Target, an archaeal GIY-YIG domain-containing protein: MEPQSNCPGIYTLVLYMSRAQEMQIGSLGVLGFEPGYYSYTGSARGPGGLKRVDRHIQVLLGQKKTRRWHIDYLLPHTSLLQAFVTRTTLNLECQIAASIGERLEPIRGFGCTDCRCISHLHYSDDLPGMLEAVGQAHHEHGSDM

Starting design, a 65-residue minibinder: RKAKNLLIIIHDGNTVYVYRFRGGKLTKLYEFEFDASSSEAYREFLKEIYELREKLEKKIEEEEQ

Computed backbone of the complex, before any changes:
């Protein structure tokens, strides 16, 4: 995150939600969320690189009020536990998200504005299982760096 | 309610950073390098990181009592 944060990459945030709640998620409308763990996969391949992860933290802390992406609406209602970063110039966001979706339940349509992925947000009630799914997805694709 | 923003763990390739999060500030506690040549070795590493998270969160909660 902090070292070389201006480098391009693909990241997955592992978030915790402590209670069931409904939220307006931009143009997706009102979605219901169960308590548990959520993984969000995004790309930071443009200018600024992985500084986007720092922006997500600012949104989570309430230090940034702008809501640009679907994830911006969810973050203030969550805690960030872990993040996984694959440093790459390749467009692997959908591939990593799909690999995670092989093991975890999708929140369909979340984060899929310009892609054919089922979802960039996935759910589990099992943190060790989520960490394994997310970590393996990044490990598999990170070896191609 | 447990303070879920006590630790943030960053996996950056083969390097893992463990940060304490307090008052909006991150302080690095640990930095590990790991060389996993197989999915099985990496799975075991991830279990170790999960166990470390559990241990550290408990210790921090005790200190803040």

The site centres on the target's strand from Ser79 to Val85 and a helical surface running from Leu127 to His139. The binder pairs its first strand with the target's strand and rests its helix against that surface. All structures and binding outcomes here are predictions, with no affinity measurements behind them.

Problem: The first round applies K4D+L6K+L7P to the binder's first strand and the loop before it. What happens?

Solution: The design is expected to be a stronger binder and becomes the running best. Binder Lys4 rests against target Tyr16, whereas Asp4 has no lasting partner. The new Lys6 only grazes target Tyr16, Ser79 and Leu81, and Pro7 brushes target Leu80 and Leu81 much as leucine does. These contacts do not explain the gain, and no single edit can be credited.

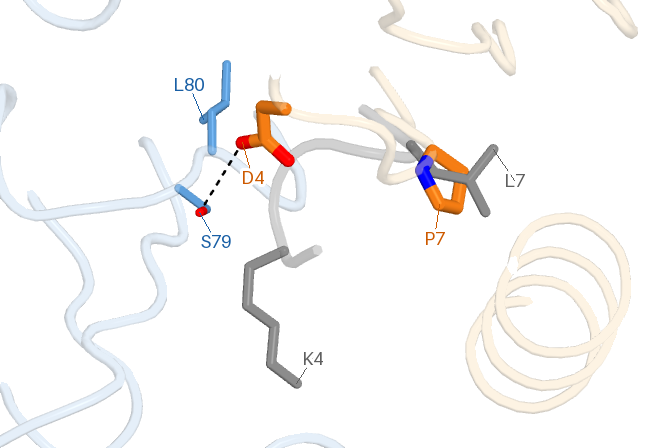
K4D and L7P near target Ser79 and Leu80, with the old binder overlaid on the new pose, old side chains gray, new ones orange and target residues blue. In every panel, a dashed line is a polar contact in that particular model; the text follows the consensus of the predictions, so the two can differ.

Problem: What does K6H do at one of those strand positions?

Solution: It is predicted to improve binding and joins the running best. In place of lysine's glancing contacts, binder His6 hydrogen-bonds to the backbone of target Leu80. Binder Arg1 also gains hydrogen bonds to the backbone of target Pro76 and Thr78. The shorter, less flexible histidine may sit more readily beside the target's strand.

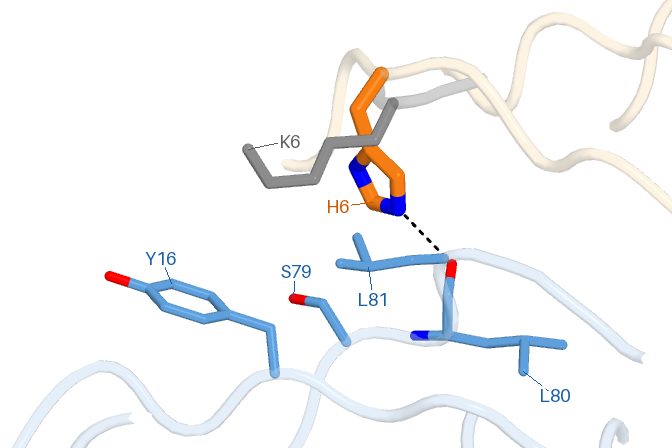
K6H with target Tyr16, Ser79, Leu80 and Leu81.

Problem: How does S39D, in the binder's helix, fare?

Solution: It scores level with the running best, which stays as it is. Binder Ser39 hydrogen-bonds to target Gln136 through both backbone and side chain, while Asp39 merely skims target Gln136 and His139. Those bonds appear dispensable.

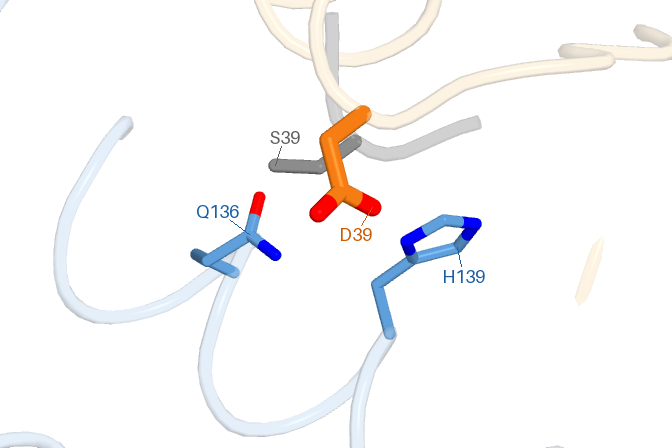
S39D with target Gln136 and His139.

Problem: Further along the helix, what follows from L46A?

Solution: The predicted effect is strongly negative, and the edit is dropped. Binder Leu46 lies against target Phe84, Glu132 and Gly135, but alanine reaches only Glu132. The hydrogen bonds from binder Arg1 go too, as does one from binder Ser39 to target Gln136. Shrinking leucine to a methyl group probably leaves a hollow between the proteins.

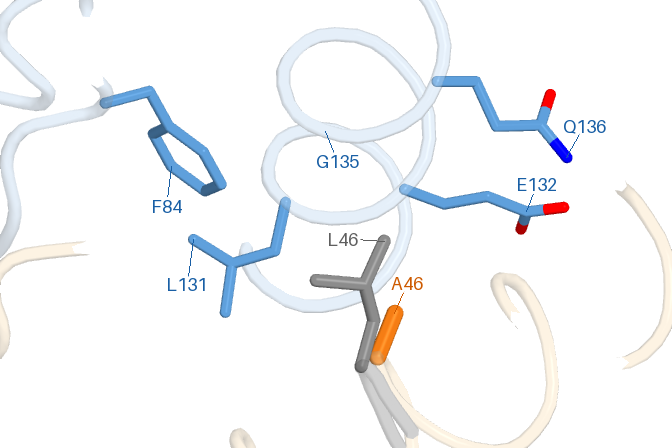
L46A with target Phe84, Leu131, Glu132, Gly135 and Gln136.

Problem: What about K55R, later in the same helix?

Solution: The predicted effect is neutral, so Lys55 stays. Neither side chain holds a contact with the target, and the positive charge is conserved.

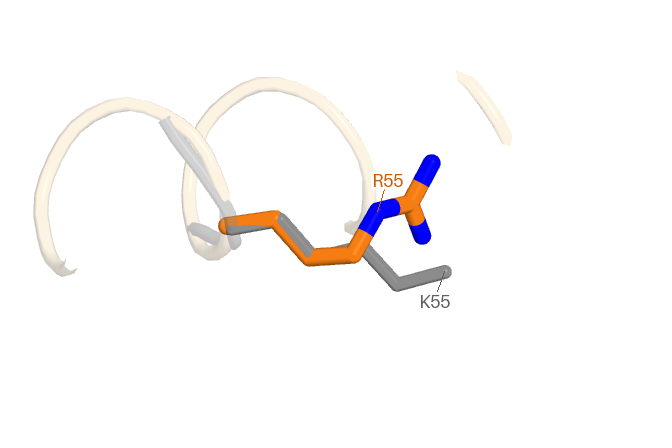
K55R, with no target residue near enough to draw.

Problem: S37K adds a positive charge to the loop before the binder's helix. With what result?

Solution: Predicted binding is about the same, and Ser37 is retained. Neither residue engages the target, so the charge probably faces solvent.

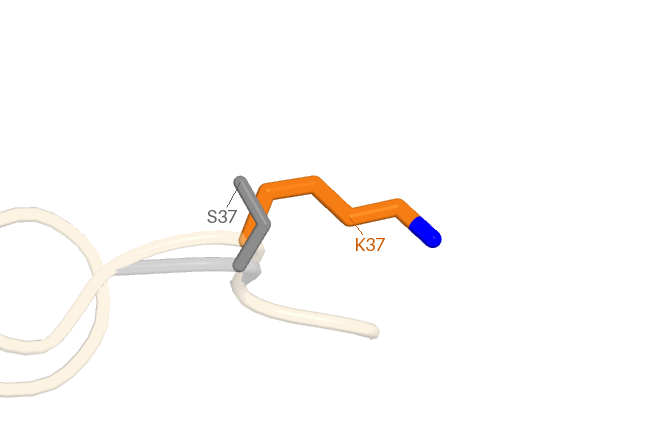
S37K, with no target residue close enough to show.

Problem: How does R1S, at the binder's amino terminus, compare?

Solution: It scores on a par with the running best and is not adopted. Serine gives up both of arginine's hydrogen bonds to the backbone of target Pro76 and Thr78. Exposed bonds from a mobile chain end may be worth little, since water can replace them.

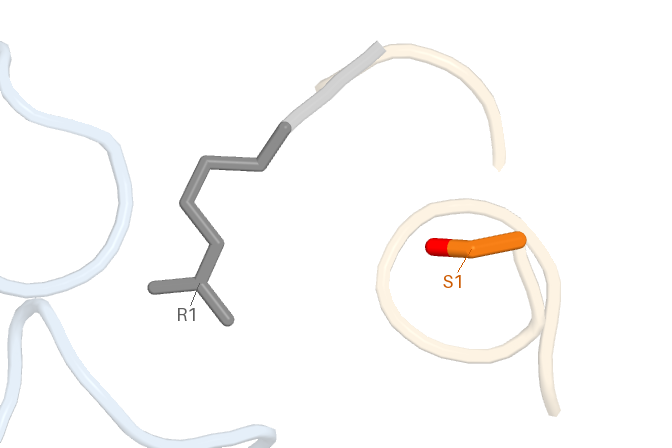
R1S, with the old binder overlaid on the new pose and no target residue in drawing range.

Problem: What comes of R53M in the binder's helix?

Solution: No real change in binding is predicted, and Arg53 remains. This arginine lies against target Leu81 and hydrogen-bonds to its backbone and to target Gln82; methionine simply leans on Gln82. Binder Arg1 moves over to target Tyr16, Tyr37 and Leu81, and binder His6 loses its bond to target Leu80. That bond alone is therefore unlikely to explain histidine's earlier gain.

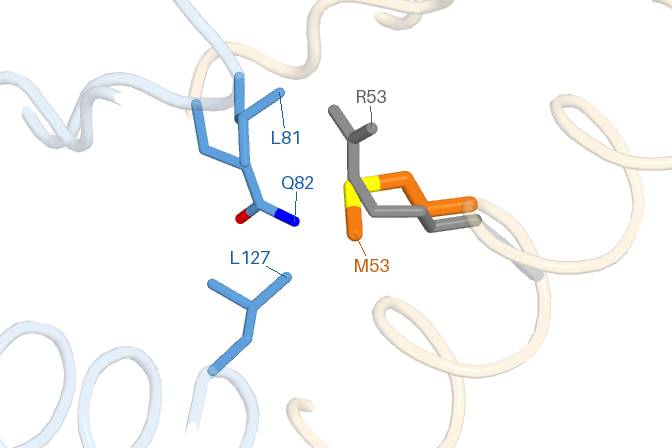
R53M with target Leu81, Gln82 and Leu127.

Problem: I9L+L26S+Y42D alters two binder strands and the helix. How does it do?

Solution: The design is expected to be a much weaker binder and is set aside. Binder Leu9 preserves the backbone pairing with target Leu81 and Ala83. However, Ser26 loses leucine's contact with target Met1, Asp42 loses tyrosine's contacts with target Gly135, Gln136 and His139, and the pose shifts. Replacing two large side chains with small polar ones plausibly strips away packing, though their shares cannot be separated.

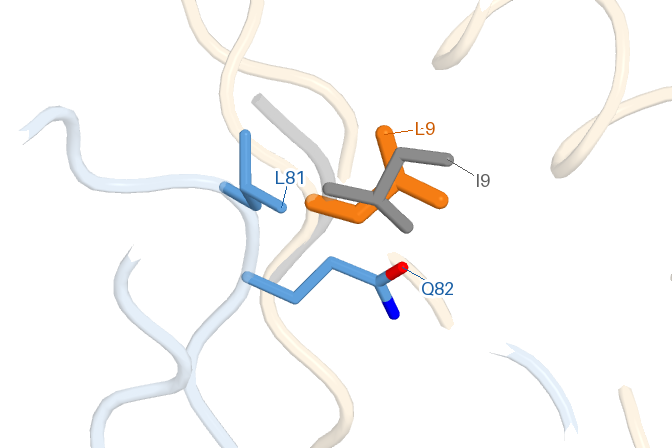
I9L with target Leu81 and Gln82.

Problem: What is the effect of I9V+S39I+Y42K on the binder's first strand and helix?

Solution: This set is predicted to impair binding severely and is discarded. Binder Val9 keeps the strand pairing, and Ile39 trades serine's hydrogen bonds for packing against target Gln136 and His139. Binder Lys42 only grazes target Gly135, while binder Arg43 comes near the like charge of target Arg103. Tyr42 is a suspect again, since its flat ring can cover the helix at a glycine, but it is not isolated.

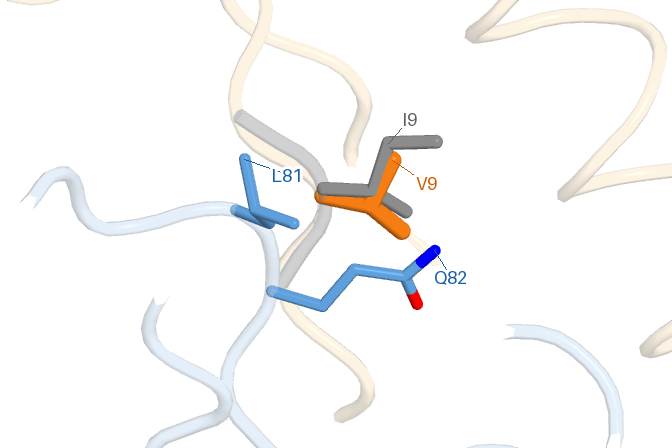
I9V with target Leu81 and Gln82.

Problem: Where does H6M+H11E+F21L, in the binder's first two strands, land?

Solution: It scores below the running best and is not kept. Binder Met6 cannot make histidine's hydrogen bond to target Leu80. Binder Glu11 retains the backbone pairing with target Ala83 and Val85 and the contact with Phe84, but loses the bond to Gln82. Binder Leu21 still meets target Leu61. The lost polar contacts may contribute, though no single edit can be blamed.

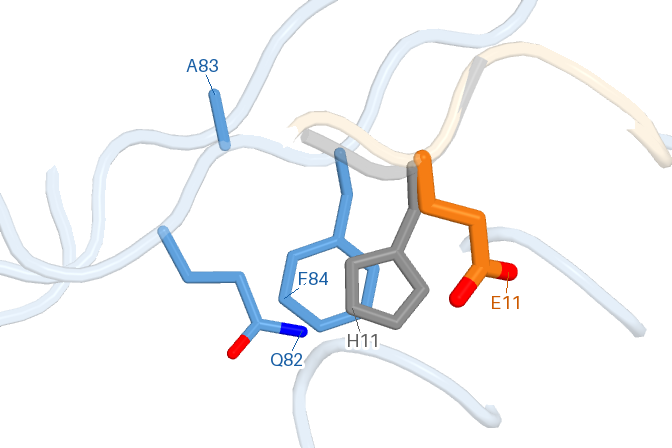
H11E with target Gln82, Ala83 and Phe84.

Problem: What happens when I9V+D12E+R53M edits the binder's first strand and helix?

Solution: The predicted effect is negative, leaving the running best in place. Binder Val9 stays paired, and Glu12 keeps aspartate's salt bridge to target Arg87 while adding packing against Val85 and Arg87. Binder Met53 lacks arginine's hydrogen bonds, and those from binder Arg1 and His6 vanish. R53M alone is neutral despite similar losses, so the cost presumably involves the other edits or their combination; the contacts do not settle it.

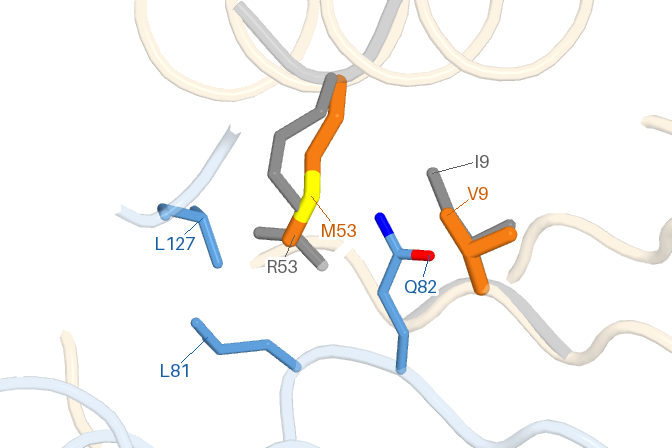
I9V and R53M with target Leu81, Gln82 and Leu127.

Problem: Back at the binder's terminus, what does R1H do?

Solution: The design is expected to bind about equally well, so Arg1 stays. Like serine, histidine forms no lasting target contact, again suggesting that the bonds to target Pro76 and Thr78 are optional.

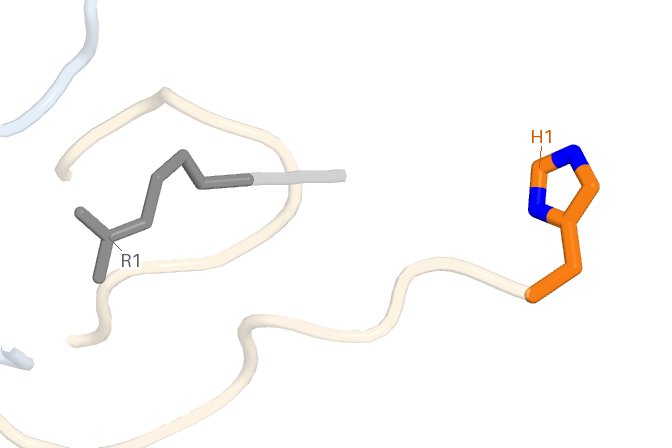
R1H, with the old binder overlaid on the new pose and no target residue near enough to draw.

Problem: D12Q+L46Y+Y50W removes a charge from the binder's first strand and enlarges two helix residues. What results?

Solution: It scores far below the running best and is dropped. Binder Gln12 replaces the salt bridge to target Arg87 with a hydrogen bond. Binder Tyr46 still meets target Phe84 and Gly135 but not Glu132, and Trp50 meets target Leu127 and Pro128 but not Leu131. Backbone bonds also break between binder Ile9 and target Leu81, and between binder Gly13 and target Val85. The bulkier rings may pry the strands apart, though the lost charge could matter too.

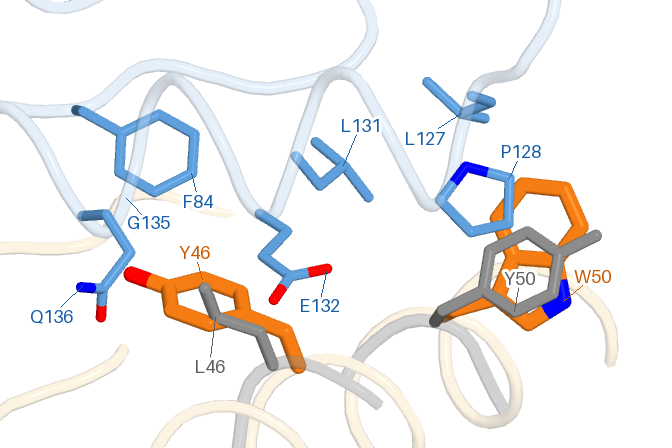
L46Y and Y50W with target Phe84, Leu127, Pro128, Leu131, Glu132 and Gly135.

Problem: How does I8L+I9V+Y50M, in the binder's first strand and helix, compare?

Solution: Its predicted effect is negligible, and none of it is carried forward. Binder Leu8 extends isoleucine's contact with target Leu80 to Leu81 and Gln82, Val9 stays paired, and Met50 covers target Leu127 and Pro128 without Leu131. Binder Ile10 and Leu46 lose touch with target Ala83 and Phe84 respectively. These hydrophobic swaps seem tolerable together, so valine at position 9 is not harmful in every setting.

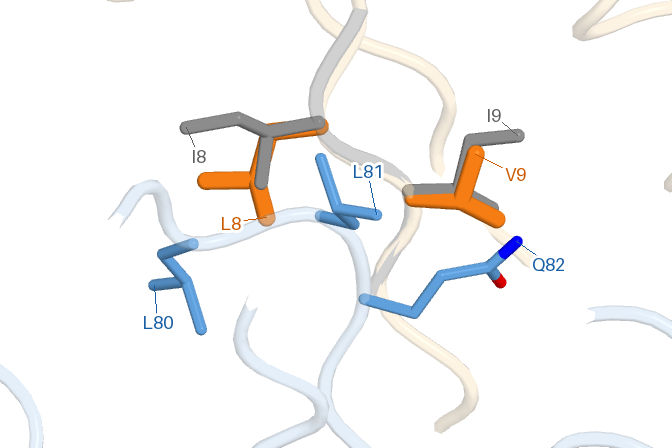
I8L and I9V with target Leu80, Leu81 and Gln82.

Problem: What does R43N bring to the binder's helix?

Solution: Predicted binding holds steady, and Arg43 is kept. Its salt bridge with target Glu132 gives way to asparagine's hydrogen bonds and packing with target Glu132 and Gln136. Neutral polar contacts apparently serve as well as the charge pair.

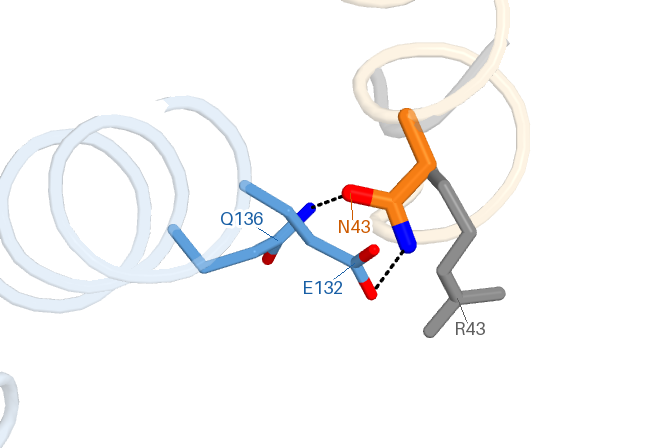
R43N with target Glu132 and Gln136.

Problem: I8T puts a hydroxyl group on the binder's first strand. How does it fare?

Solution: It scores about even with the running best, which is unchanged. Binder Thr8, branched like isoleucine, still rests on target Leu80 and adds a hydrogen bond to its backbone. Binder His6 loses its own bond to that backbone and Arg1 loses its bonds too, so gains and losses may cancel.

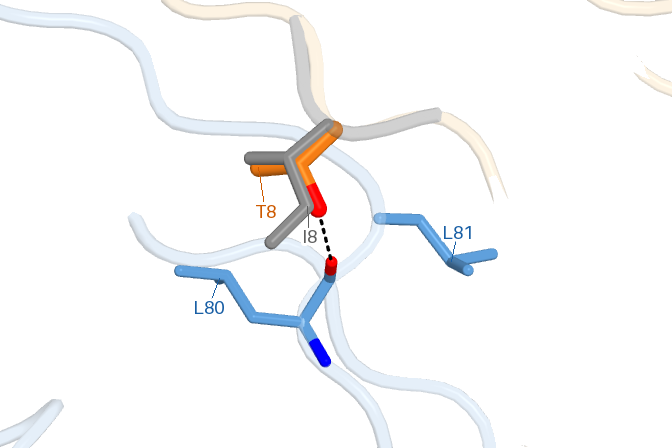
I8T with target Leu80 and Leu81.

Problem: Two positions along that strand, what does I10P do?

Solution: It is predicted to impair binding greatly and is rejected. Binder Ile10 nestles against target Met1 and Ala83, whereas proline holds no target contact and the binder adopts a different pose. Proline lacks a backbone NH and restricts the chain's angles, so it probably distorts the middle of the pairing strand. Pro7, by contrast, lies outside the paired stretch.

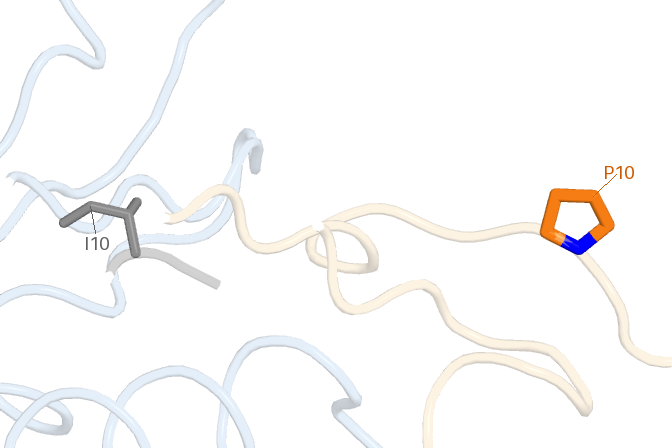
I10P, with the old binder overlaid on the new pose and no target residue close enough to show.

Problem: What is the outcome of R1K at the binder's terminus?

Solution: The predicted effect is neutral, and Arg1 remains. Lysine reproduces the hydrogen bonds to the backbone of target Pro76 and Thr78 and also leans on Pro76. Since serine and histidine do as well without them, this position seems to matter little.

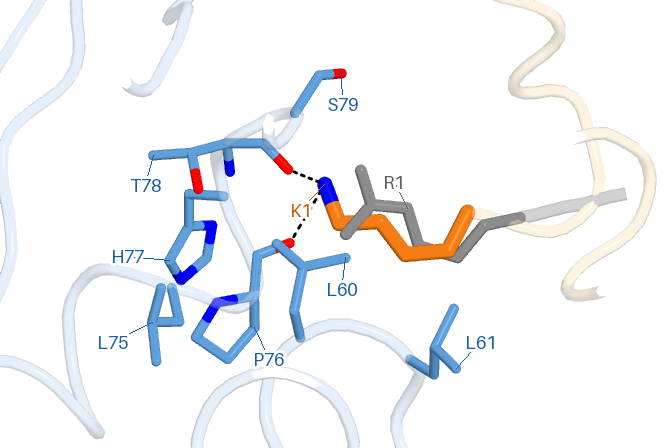
R1K with target Leu60, Leu61, Leu75, Pro76, Thr78 and Ser79.

The best design overall comes from the second round and carries K4D+L6H+L7P relative to the start. It is expected to be a stronger binder than the starting design, and its interface is modelled with confidence.

Final design: RKADNHPIIIHDGNTVYVYRFRGGKLTKLYEFEFDASSSEAYREFLKEIYELREKLEKKIEEEEQ

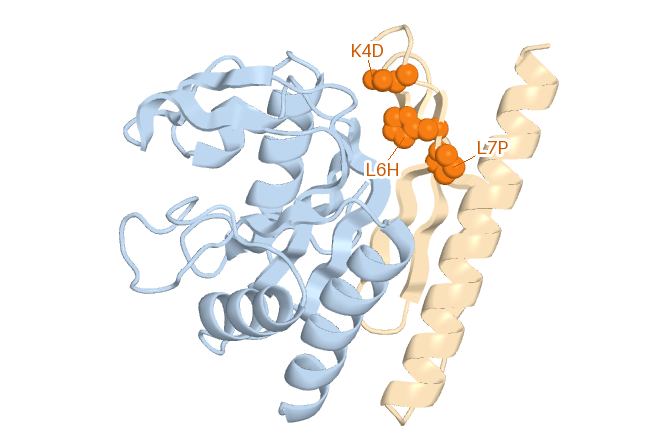
The final complex, with the target pale blue, the binder pale orange and side chains that differ from the start as orange spheres.

The predictions favor a binder whose residues 9, 11 and 13 pair through their backbones with target Leu81, Ala83 and Val85, with isoleucine at position 10 against target Met1 and Ala83. They prefer histidine to lysine at binder position 6. His11 near target Gln82 and Asp12 opposite target Arg87 are sensible to retain, although neither is tested alone.

On the binder's helix, the predictions favor a medium-sized hydrophobic side chain, leucine, at position 46 against target Phe84 and Gly135. Combined edits also point to tyrosine at 42, over target Gly135, Gln136 and His139, and to tyrosine or methionine at 50, over target Leu127 and Pro128. Binder positions 1, 8, 37, 39, 43, 53 and 55 accept the single edits tried with little predicted change.

The clearest things to avoid are proline in the middle of the binder's pairing strand and alanine at 46. With less certainty, the predictions also disfavor a charged residue at 42 and bulkier rings at 46 and 50 together.